Nanobody design review: a Bacteroidota thioredoxin domain-containing protein

Target, a thioredoxin domain-containing protein from Bacteroidota: MTDSLKQKIATEKGLIAYFYSDRCAPCISLRPKVSQMVGGGFPGMGLVFINSEDHPETTAHFSVFANPAIIVFFEGKEYRRYSKYISINELGGDIERIYTMVFE

Starting nanobody, numbered sequentially along the chain: QVQLVESGGGLVQAGGSLRLSCAASGFTVSKRRMHWYRQAPGKEREWVAAIGVIGNIAHYADSVKGRFTISRDNAKNTVYLQMNSLKPEDTAVYYCNVRIRRSSGPVEAYWGQGTQVTVSS

This is the structural model for those sequences.
């Protein structure tokens, strides 16, 4: 998982990494909202879901200490990171400020 | 299913104004990032404007910033491009565009047939 995620970060213009746990109720309720917002508003962004319990090495590599966590990458570099109490409007607004510059 | 139909183009004097419309069907305009592009004869298609989903924030190419305004009317499922202070170099076919990703497929781009804008000096 770690190497494939690193490769996607390096090669895709924009990528969202969503770290979750099956025991995390906020993770489960937030996931479809993130998918819908990204698919509708930012179709060029890649979206990858990482189960933190199944991939502890990957979670540790990216310094993820709580779920849910979202890391946004543009052109191989971390742009923003969010954890615990994640606002869809804040996430979407942050992506909106950069998206056109990267994809248009 | 997905269709985009541009209208409102025409011949206009330099300094004039036009409003283009893009009527959409097969998807909901309010839930999608929408774009205008244009293509002048002998040139590559260029991006003009976009309107996002979060906050309806608009973006413009430098060449049209301050003169053009993109907007949408969700009740009519329609996107607009208000073009003011038109110049001869704005002469082009204008295209509406949306990009849609189905859950297990690639991103597919949909284009209208375009509407001609001709600006005479």
């Amino acid at each position: 998982m770690t190497d494939s995620l690193k490769q996607k970060i390096a090669t895709e213009k924009g990528l969202i990494a969503y770290f979750y746990s099956d025991r995390c109720a906020p993770c489960i309720s937030l996931r479809p909202k993130v998918s819908q917002m990204v698919g509708g508003g930012f179709p060029g962004m890649g979206l990858v879901f990482i189960n933190s319990e199944d991939h502890p090495e990957t979670t540790a590599h990216f310094s993820v200490f709580a779920n849910p966590a979202i890391i946004v990458f543009f052109e191989g570099k971390e742009y923003r990171r969010y954890s615990k109490y994640i606002s869809i409007n804040e996430l979407g607004g942050d992506i909106e400020r950069i998206y056109t510059m990267v994809f248009e | 299913q997905v269709q985009l139909v541009e209208s409102g183009g025409g011949l206009v004097q330099a300094g004039g104004s036009l409003r283009l419309s893009c009527a959409a069907s097969g998807f909901t305009v309010s839930k999608r990032r929408m774009h205008w592009y244009r293509q002048a004869p002998g040139k590559e298609r260029e991006w003009v404007a976009a309107i996002g989903v979060i906050g309806n924030i608009a973006h413009y190419a430098d060449s049209v910033k301050g003169r053009f305004t993109i907007s949408r009317d969700n009740a009519k499922n329609t996107v607009y491009l208000q073009m003011n202070s038109l110049k001869p170099e704005d002469t082009a076919v204008y295209y509406c565009n949306v990009r849609i990703r189905r859950s297990s497929g690639p991103v597919e781009a949909y284009w209208g047939q375009g509407t001609q804008v001709t600006v005479s000096s």

All structures and binding effects described here are predicted by computation, not measured in a laboratory.

The first round applies G52L+P106R to the nanobody. G52 in CDR2 only grazes target E96, and P106 in CDR3 has no steady contact. Predicted binding is greatly reduced, and no reliable pose emerges. Leucine may need room that glycine's position lacks, though losing the rigid proline could also matter.

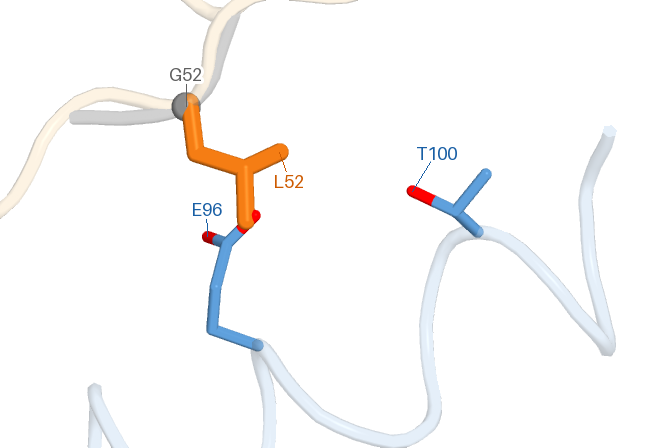
G52L is overlaid on the earlier pose near target E96 and T100, with old side chains gray, new ones orange and target residues blue. Dashes in these pictures mark polar contacts in a single prediction; some don't hold up in repeat predictions, and the text doesn't count them.

Next comes I57A+H59I, both in CDR2. I57 rests against target E96, while H59 hydrogen-bonds to E96 and packs against target T100. Predicted binding is sharply reduced, leaving the complex uncertain. Alanine offers less surface and isoleucine's side chain cannot hydrogen-bond, so the pair probably loosens the hold on that glutamate.

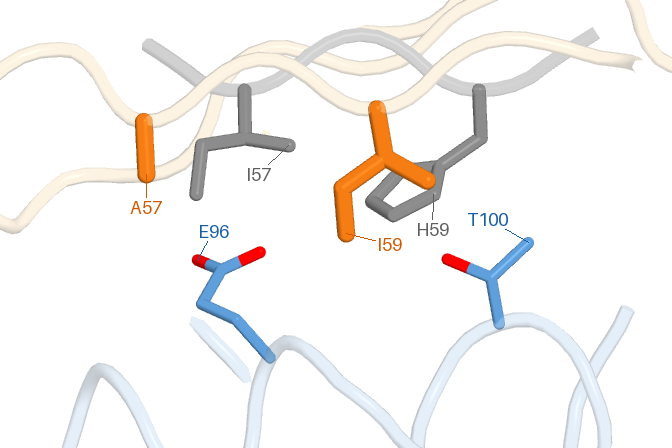
I57A+H59I is shown beside target E96 and T100.

R33Q+H59F changes H59 together with R33 of CDR1. This arginine forms a salt bridge with target E96, hydrogen-bonds to target T100 and the backbone of G40 and G41, and lies against G41 and Y99. Predicted binding is much reduced, with no dependable pose. Glutamine lacks the charge and phenylalanine the hydrogen-bond donor, which likely leaves target E96 poorly partnered.

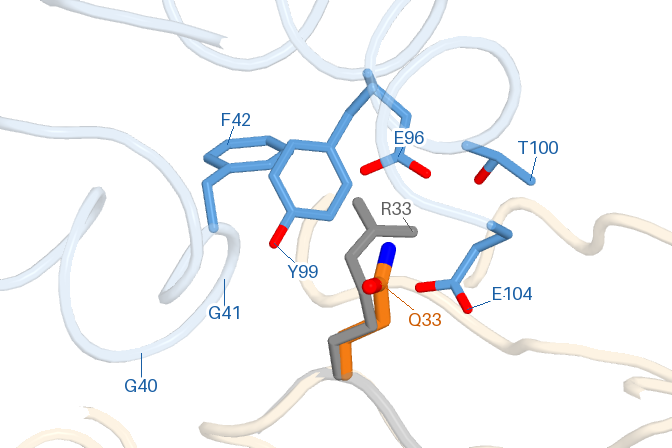
R33Q is overlaid on the earlier pose near target G40, G41, E96, Y99 and T100.

R33S+R101Y replaces the same arginine and R101 in CDR3, which hydrogen-bonds to the backbone of target P43. The result is heavily reduced predicted binding and an unresolved complex. Serine is presumably too short to span the target's glycines and E96, although the tyrosine may contribute to the loss.

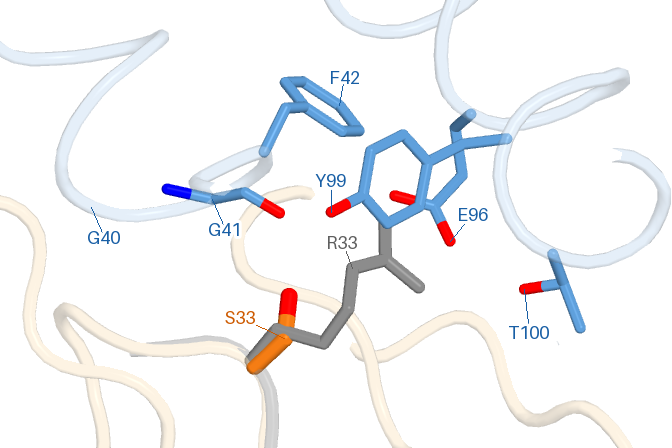
R33S is overlaid on the earlier pose near target G40, G41, E96 and Y99.

In I54Y+R101H, the nanobody exchanges I54, a CDR2 residue lying on target G92, and R101, its link to target P43. Predicted binding is strongly reduced, and the placement is unreliable. Tyrosine may be too bulky against the helix, or histidine too short to reach the backbone.

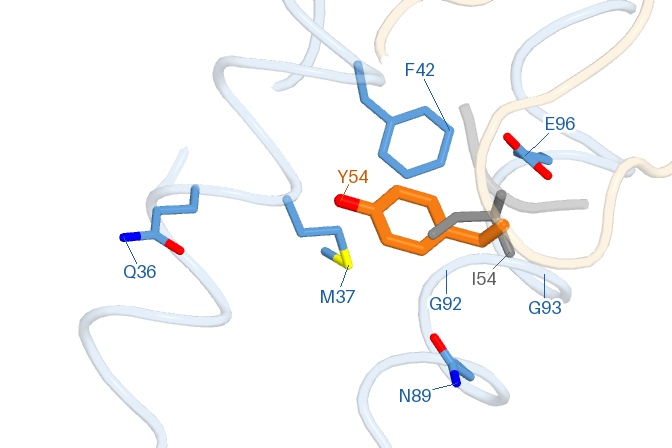
I54Y is shown near target M37, N89, G92 and G93.

R33H+R101Y puts rings in place of the arginines that contact target E96 and P43. Predicted binding is again far reduced, without a trustworthy pose. Histidine is shorter than arginine and mostly neutral, so it probably cannot keep the salt bridge. Since this round shares R101Y with the serine variant, neither isolates position 33.

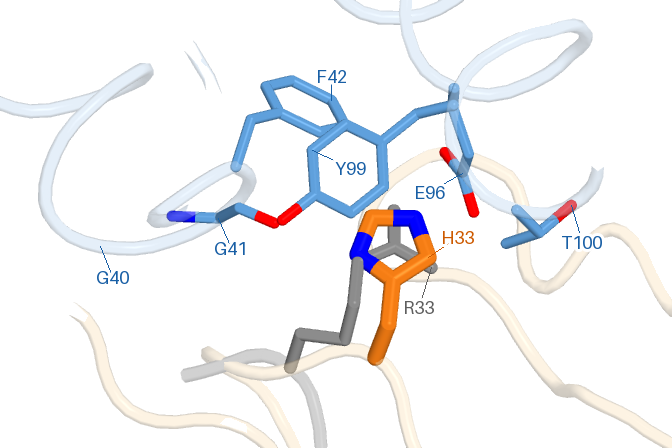
R33H is shown near target G40, G41, E96 and Y99.

G52I+R101L places branched hydrocarbons at the glycine beside target E96 and the arginine bonded to target P43. A large reduction in predicted binding follows, with no clear docking. Leucine's side chain cannot donate a hydrogen bond, and isoleucine may crowd CDR2.

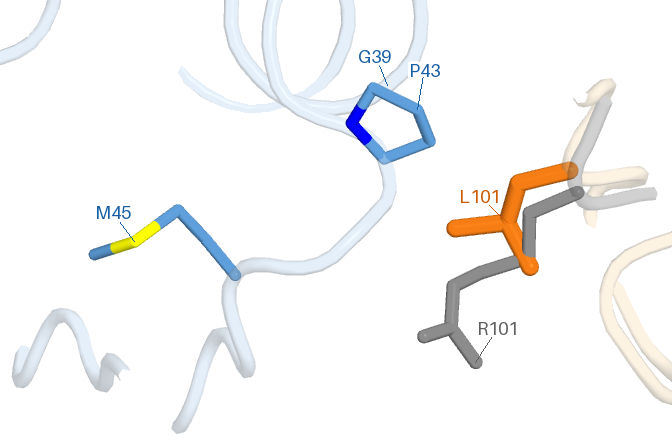
R101L is overlaid on the earlier pose near target G39, P43 and M45.

The following round is R33Y+I54L, changing the salt-bridge partner of target E96 and the residue on target G92. Predicted binding is greatly reduced, and the pose is in doubt. Leucine is a mild change, so the loss of arginine's charge is the likelier cause.

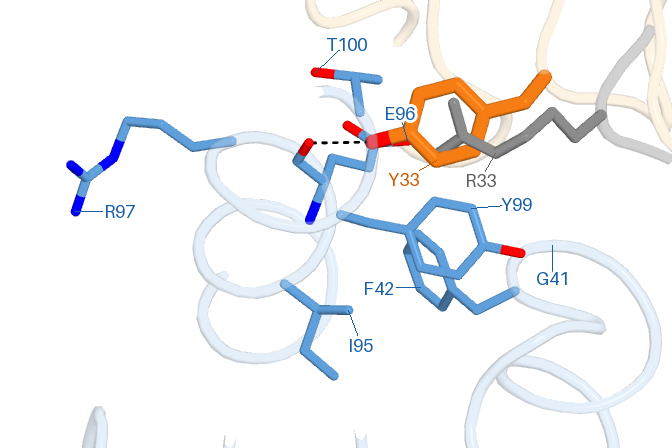
R33Y is shown near target G41, E96, Y99 and T100.

R32I+R33K alters neighbors in CDR1. R32 hydrogen-bonds to the backbone of target G39 and leans on G40, while R33 reaches across to target E96. Predicted binding is severely reduced, with no credible complex. Lysine keeps the charge but lacks arginine's broad hydrogen-bonding tip, and isoleucine has no polar group; either could be responsible.

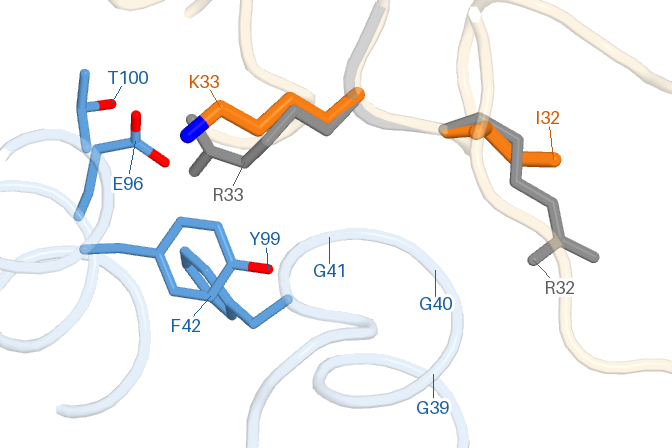
R32I+R33K is overlaid on the earlier pose near target G39, G40, G41 and E96.

With I54L+H59E, the edits fall on the CDR2 residues touching target G92 and target E96 and T100. Predicted binding is much reduced, and no pose is convincing. The new glutamate would face E96, making repulsion between like charges a plausible explanation.

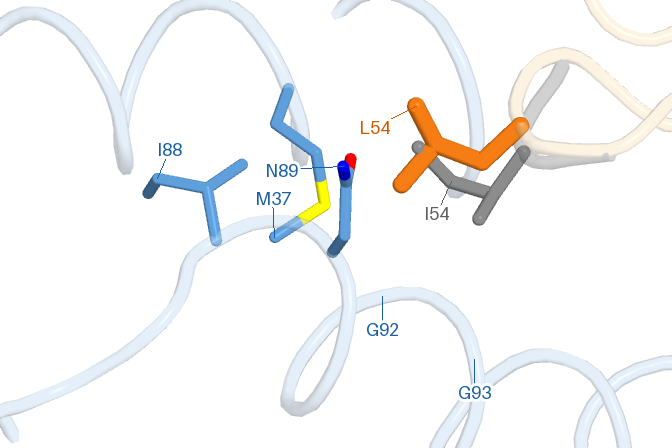
I54L is overlaid on the earlier pose near target N89, G92 and G93.

R32P+V53S replaces the arginine bonded to target G39 and the CDR2 valine packed against target G41. Predicted binding is reduced. P32 still touches target G40 but loses the hydrogen bond, and S53 only brushes target G41 and E96. Nanobody V29 gains contact with target G40, and R101 with target G39 and P43, while framework Y37 and W47 lose target E104. The nanobody seems to shift, and the gains apparently do not cover the losses.

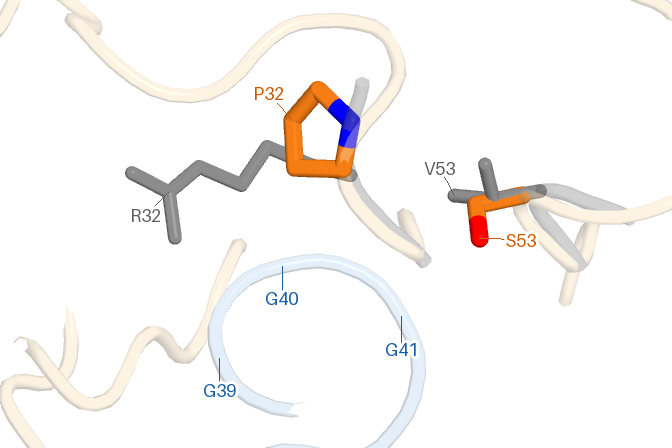
R32P+V53S is shown beside target G39, G40 and G41.

G52A+V53F enlarges adjacent CDR2 residues, one skimming target E96 and the other resting on target G41. Predicted binding is sharply reduced, with the arrangement left uncertain. Target glycines allow a close approach, which added bulk at either position may obstruct.

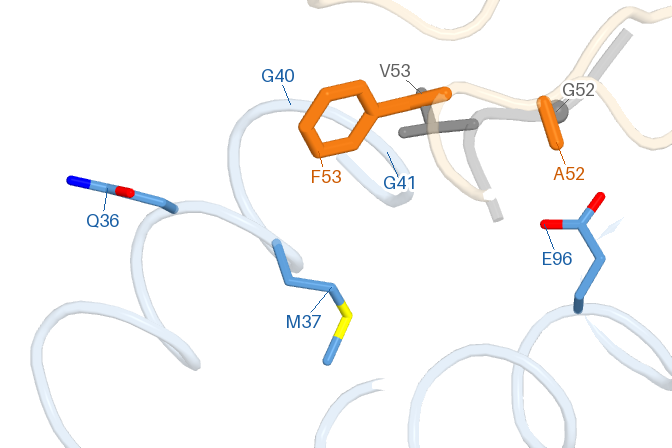
G52A+V53F is shown near target G40, G41 and E96.

V53P+R99E changes the valine on target G41 and R99 in CDR3, which lies against target P43 and forms a salt bridge with target E104. Predicted binding is heavily reduced, and no reliable pose remains. Reversing the charge likely repels E104, and proline may also distort CDR2.

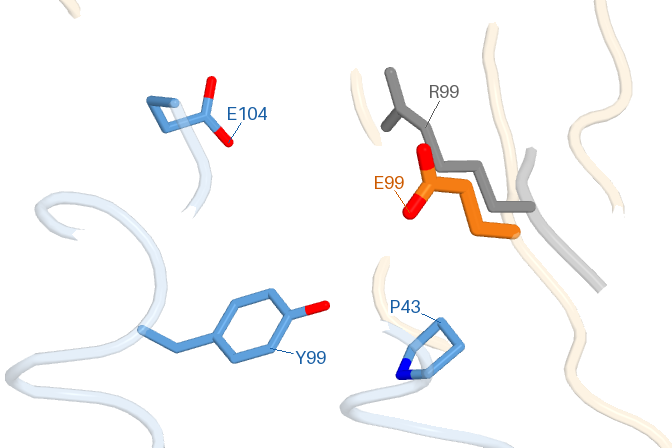
R99E is shown near target P43, Y99 and E104.

I54L+I57V alters the isoleucines packed against target G92 and E96. Predicted binding is improved, and this becomes the best design so far. L54 and V57 keep the same partners, so the contacts do not explain the gain; a subtly better fit is possible. Leucine is evidently tolerated at 54, which points to R33Y and H59E as the trouble in its earlier pairings.

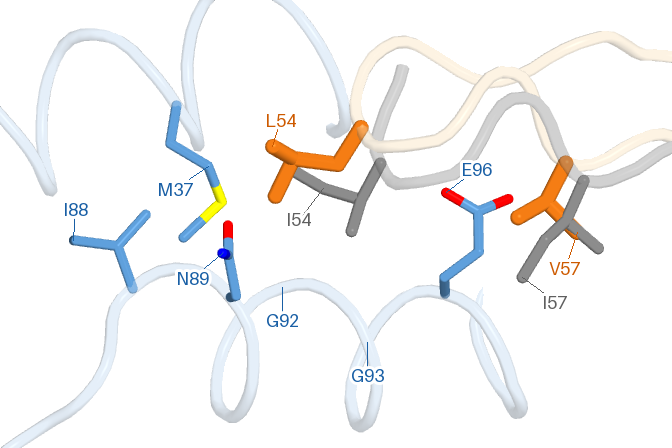
I54L+I57V is shown near target N89, G92 and E96.

On this new background comes R32L+V107F. R32 bonds to the backbone of target G39, and V107 in CDR3 makes only faint contact with target P43. Predicted binding is reduced. L32 rests on target G40 without the hydrogen bond, and F107 finds no steady partner. Nanobody R33 gains a salt bridge to target E104 and R101 adds contacts with target G39 and P43, but Y37 loses its bond to E104. This resembles the R32P variant, suggesting that R32 helps hold the orientation.

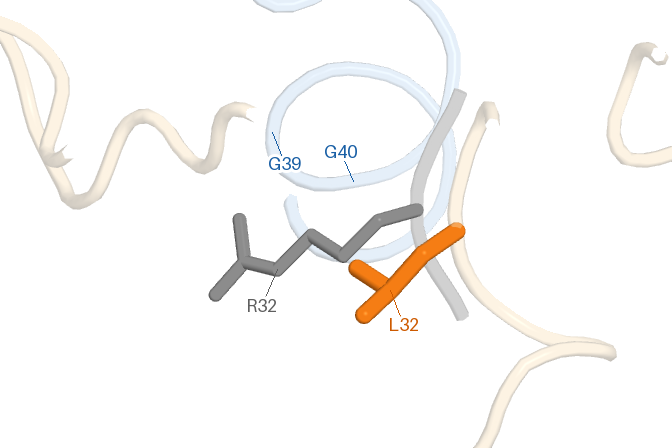
R32L is shown beside target G39 and G40.

H35Y+R99K edits the nanobody around target E104, where H35 packs and R99 forms a salt bridge. Predicted binding is improved, so both edits join I54L+I57V in the best design so far. Y35 keeps the packing and K99 the salt bridge. The larger ring or the smaller charged tip may fit better, but the contacts reveal no cause and neither edit is tried alone.

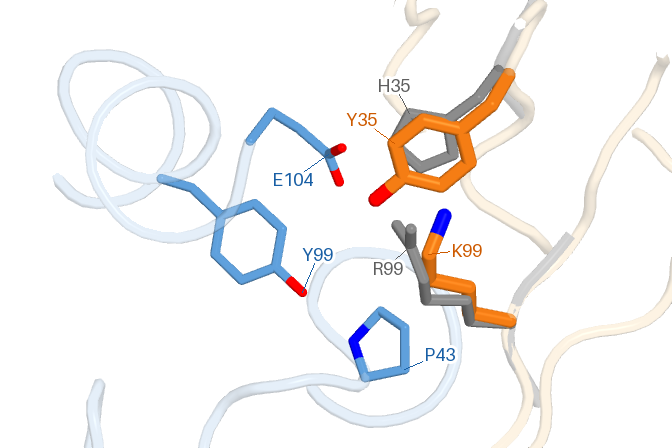
H35Y+R99K is shown near target P43, Y99 and E104.

R33Y+R101F substitutes aromatics for the arginine spanning target G40, G41, Y99 and E96 and the one bonded to target P43. Predicted binding is greatly reduced, with no dependable pose. As in earlier pairings, rings seem unable to replace these long, charged hydrogen-bond donors.

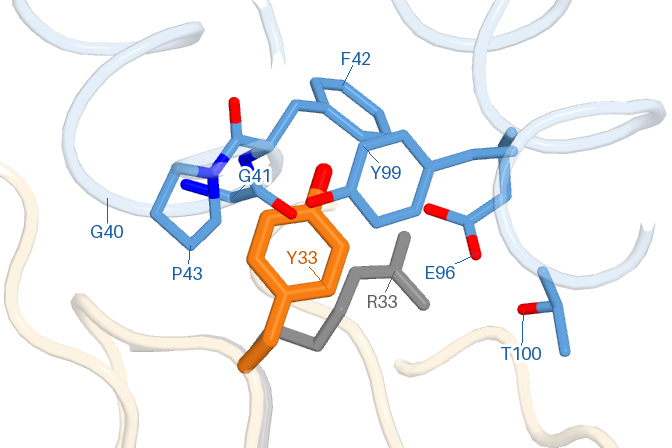
R33Y is overlaid on the earlier pose near target G40, G41, E96 and Y99.

R32K+L54I changes the arginine bonded to target G39 and reverts L54, which now lies against target N89 and G92. Predicted binding is strongly reduced. K32 touches target G40 but misses the hydrogen bond, I54 contacts target M37 and G92, and K99 loses its salt bridge to target E104. The starting design also has isoleucine at 54, so lysine's failure to replace arginine is a reasonable suspect, though the edits are not separated.

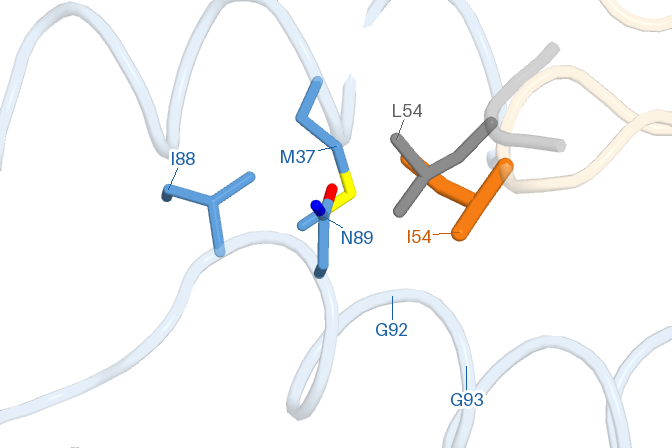
L54I is shown near target M37, N89 and G92.

The best design overall carries H35Y+I54L+I57V+R99K, with a confidently modelled interface and greatly improved predicted binding over the start.

Its sequence is: QVQLVESGGGLVQAGGSLRLSCAASGFTVSKRRMYWYRQAPGKEREWVAAIGVLGNVAHYADSVKGRFTISRDNAKNTVYLQMNSLKPEDTAVYYCNVKIRRSSGPVEAYWGQGTQVTVSS

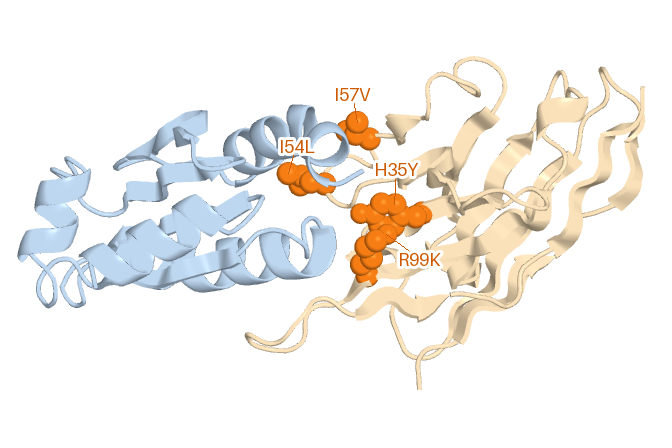
The final complex shows the target in pale blue, the nanobody in pale orange and the changed side chains as orange spheres.

For this target, the predictions favor long, positive hydrogen-bond donors along the exposed backbone from G39 to P43. Nanobody R32 serves target G39, R101 serves target P43, and R33 links target G40 and G41 to Y99 and E96. Every variant replacing one of these arginines has reduced predicted binding, even with lysine at 32 or 33, although each also carries another edit.

The target's glutamates favor polar or positive partners: nanobody R33 and H59 at E96, and K99 and Y37 at E104, with Y35 and W47 packed alongside. Modest hydrophobic side chains suit the rest, with nanobody V53 on target G41, L54 on target N89 and G92, and V57 on target E96. The predictions argue against acids at nanobody 59 or 99, anything larger than glycine at 52, and aromatics at 53 or 54, and favor conservative edits that keep these polar contacts intact.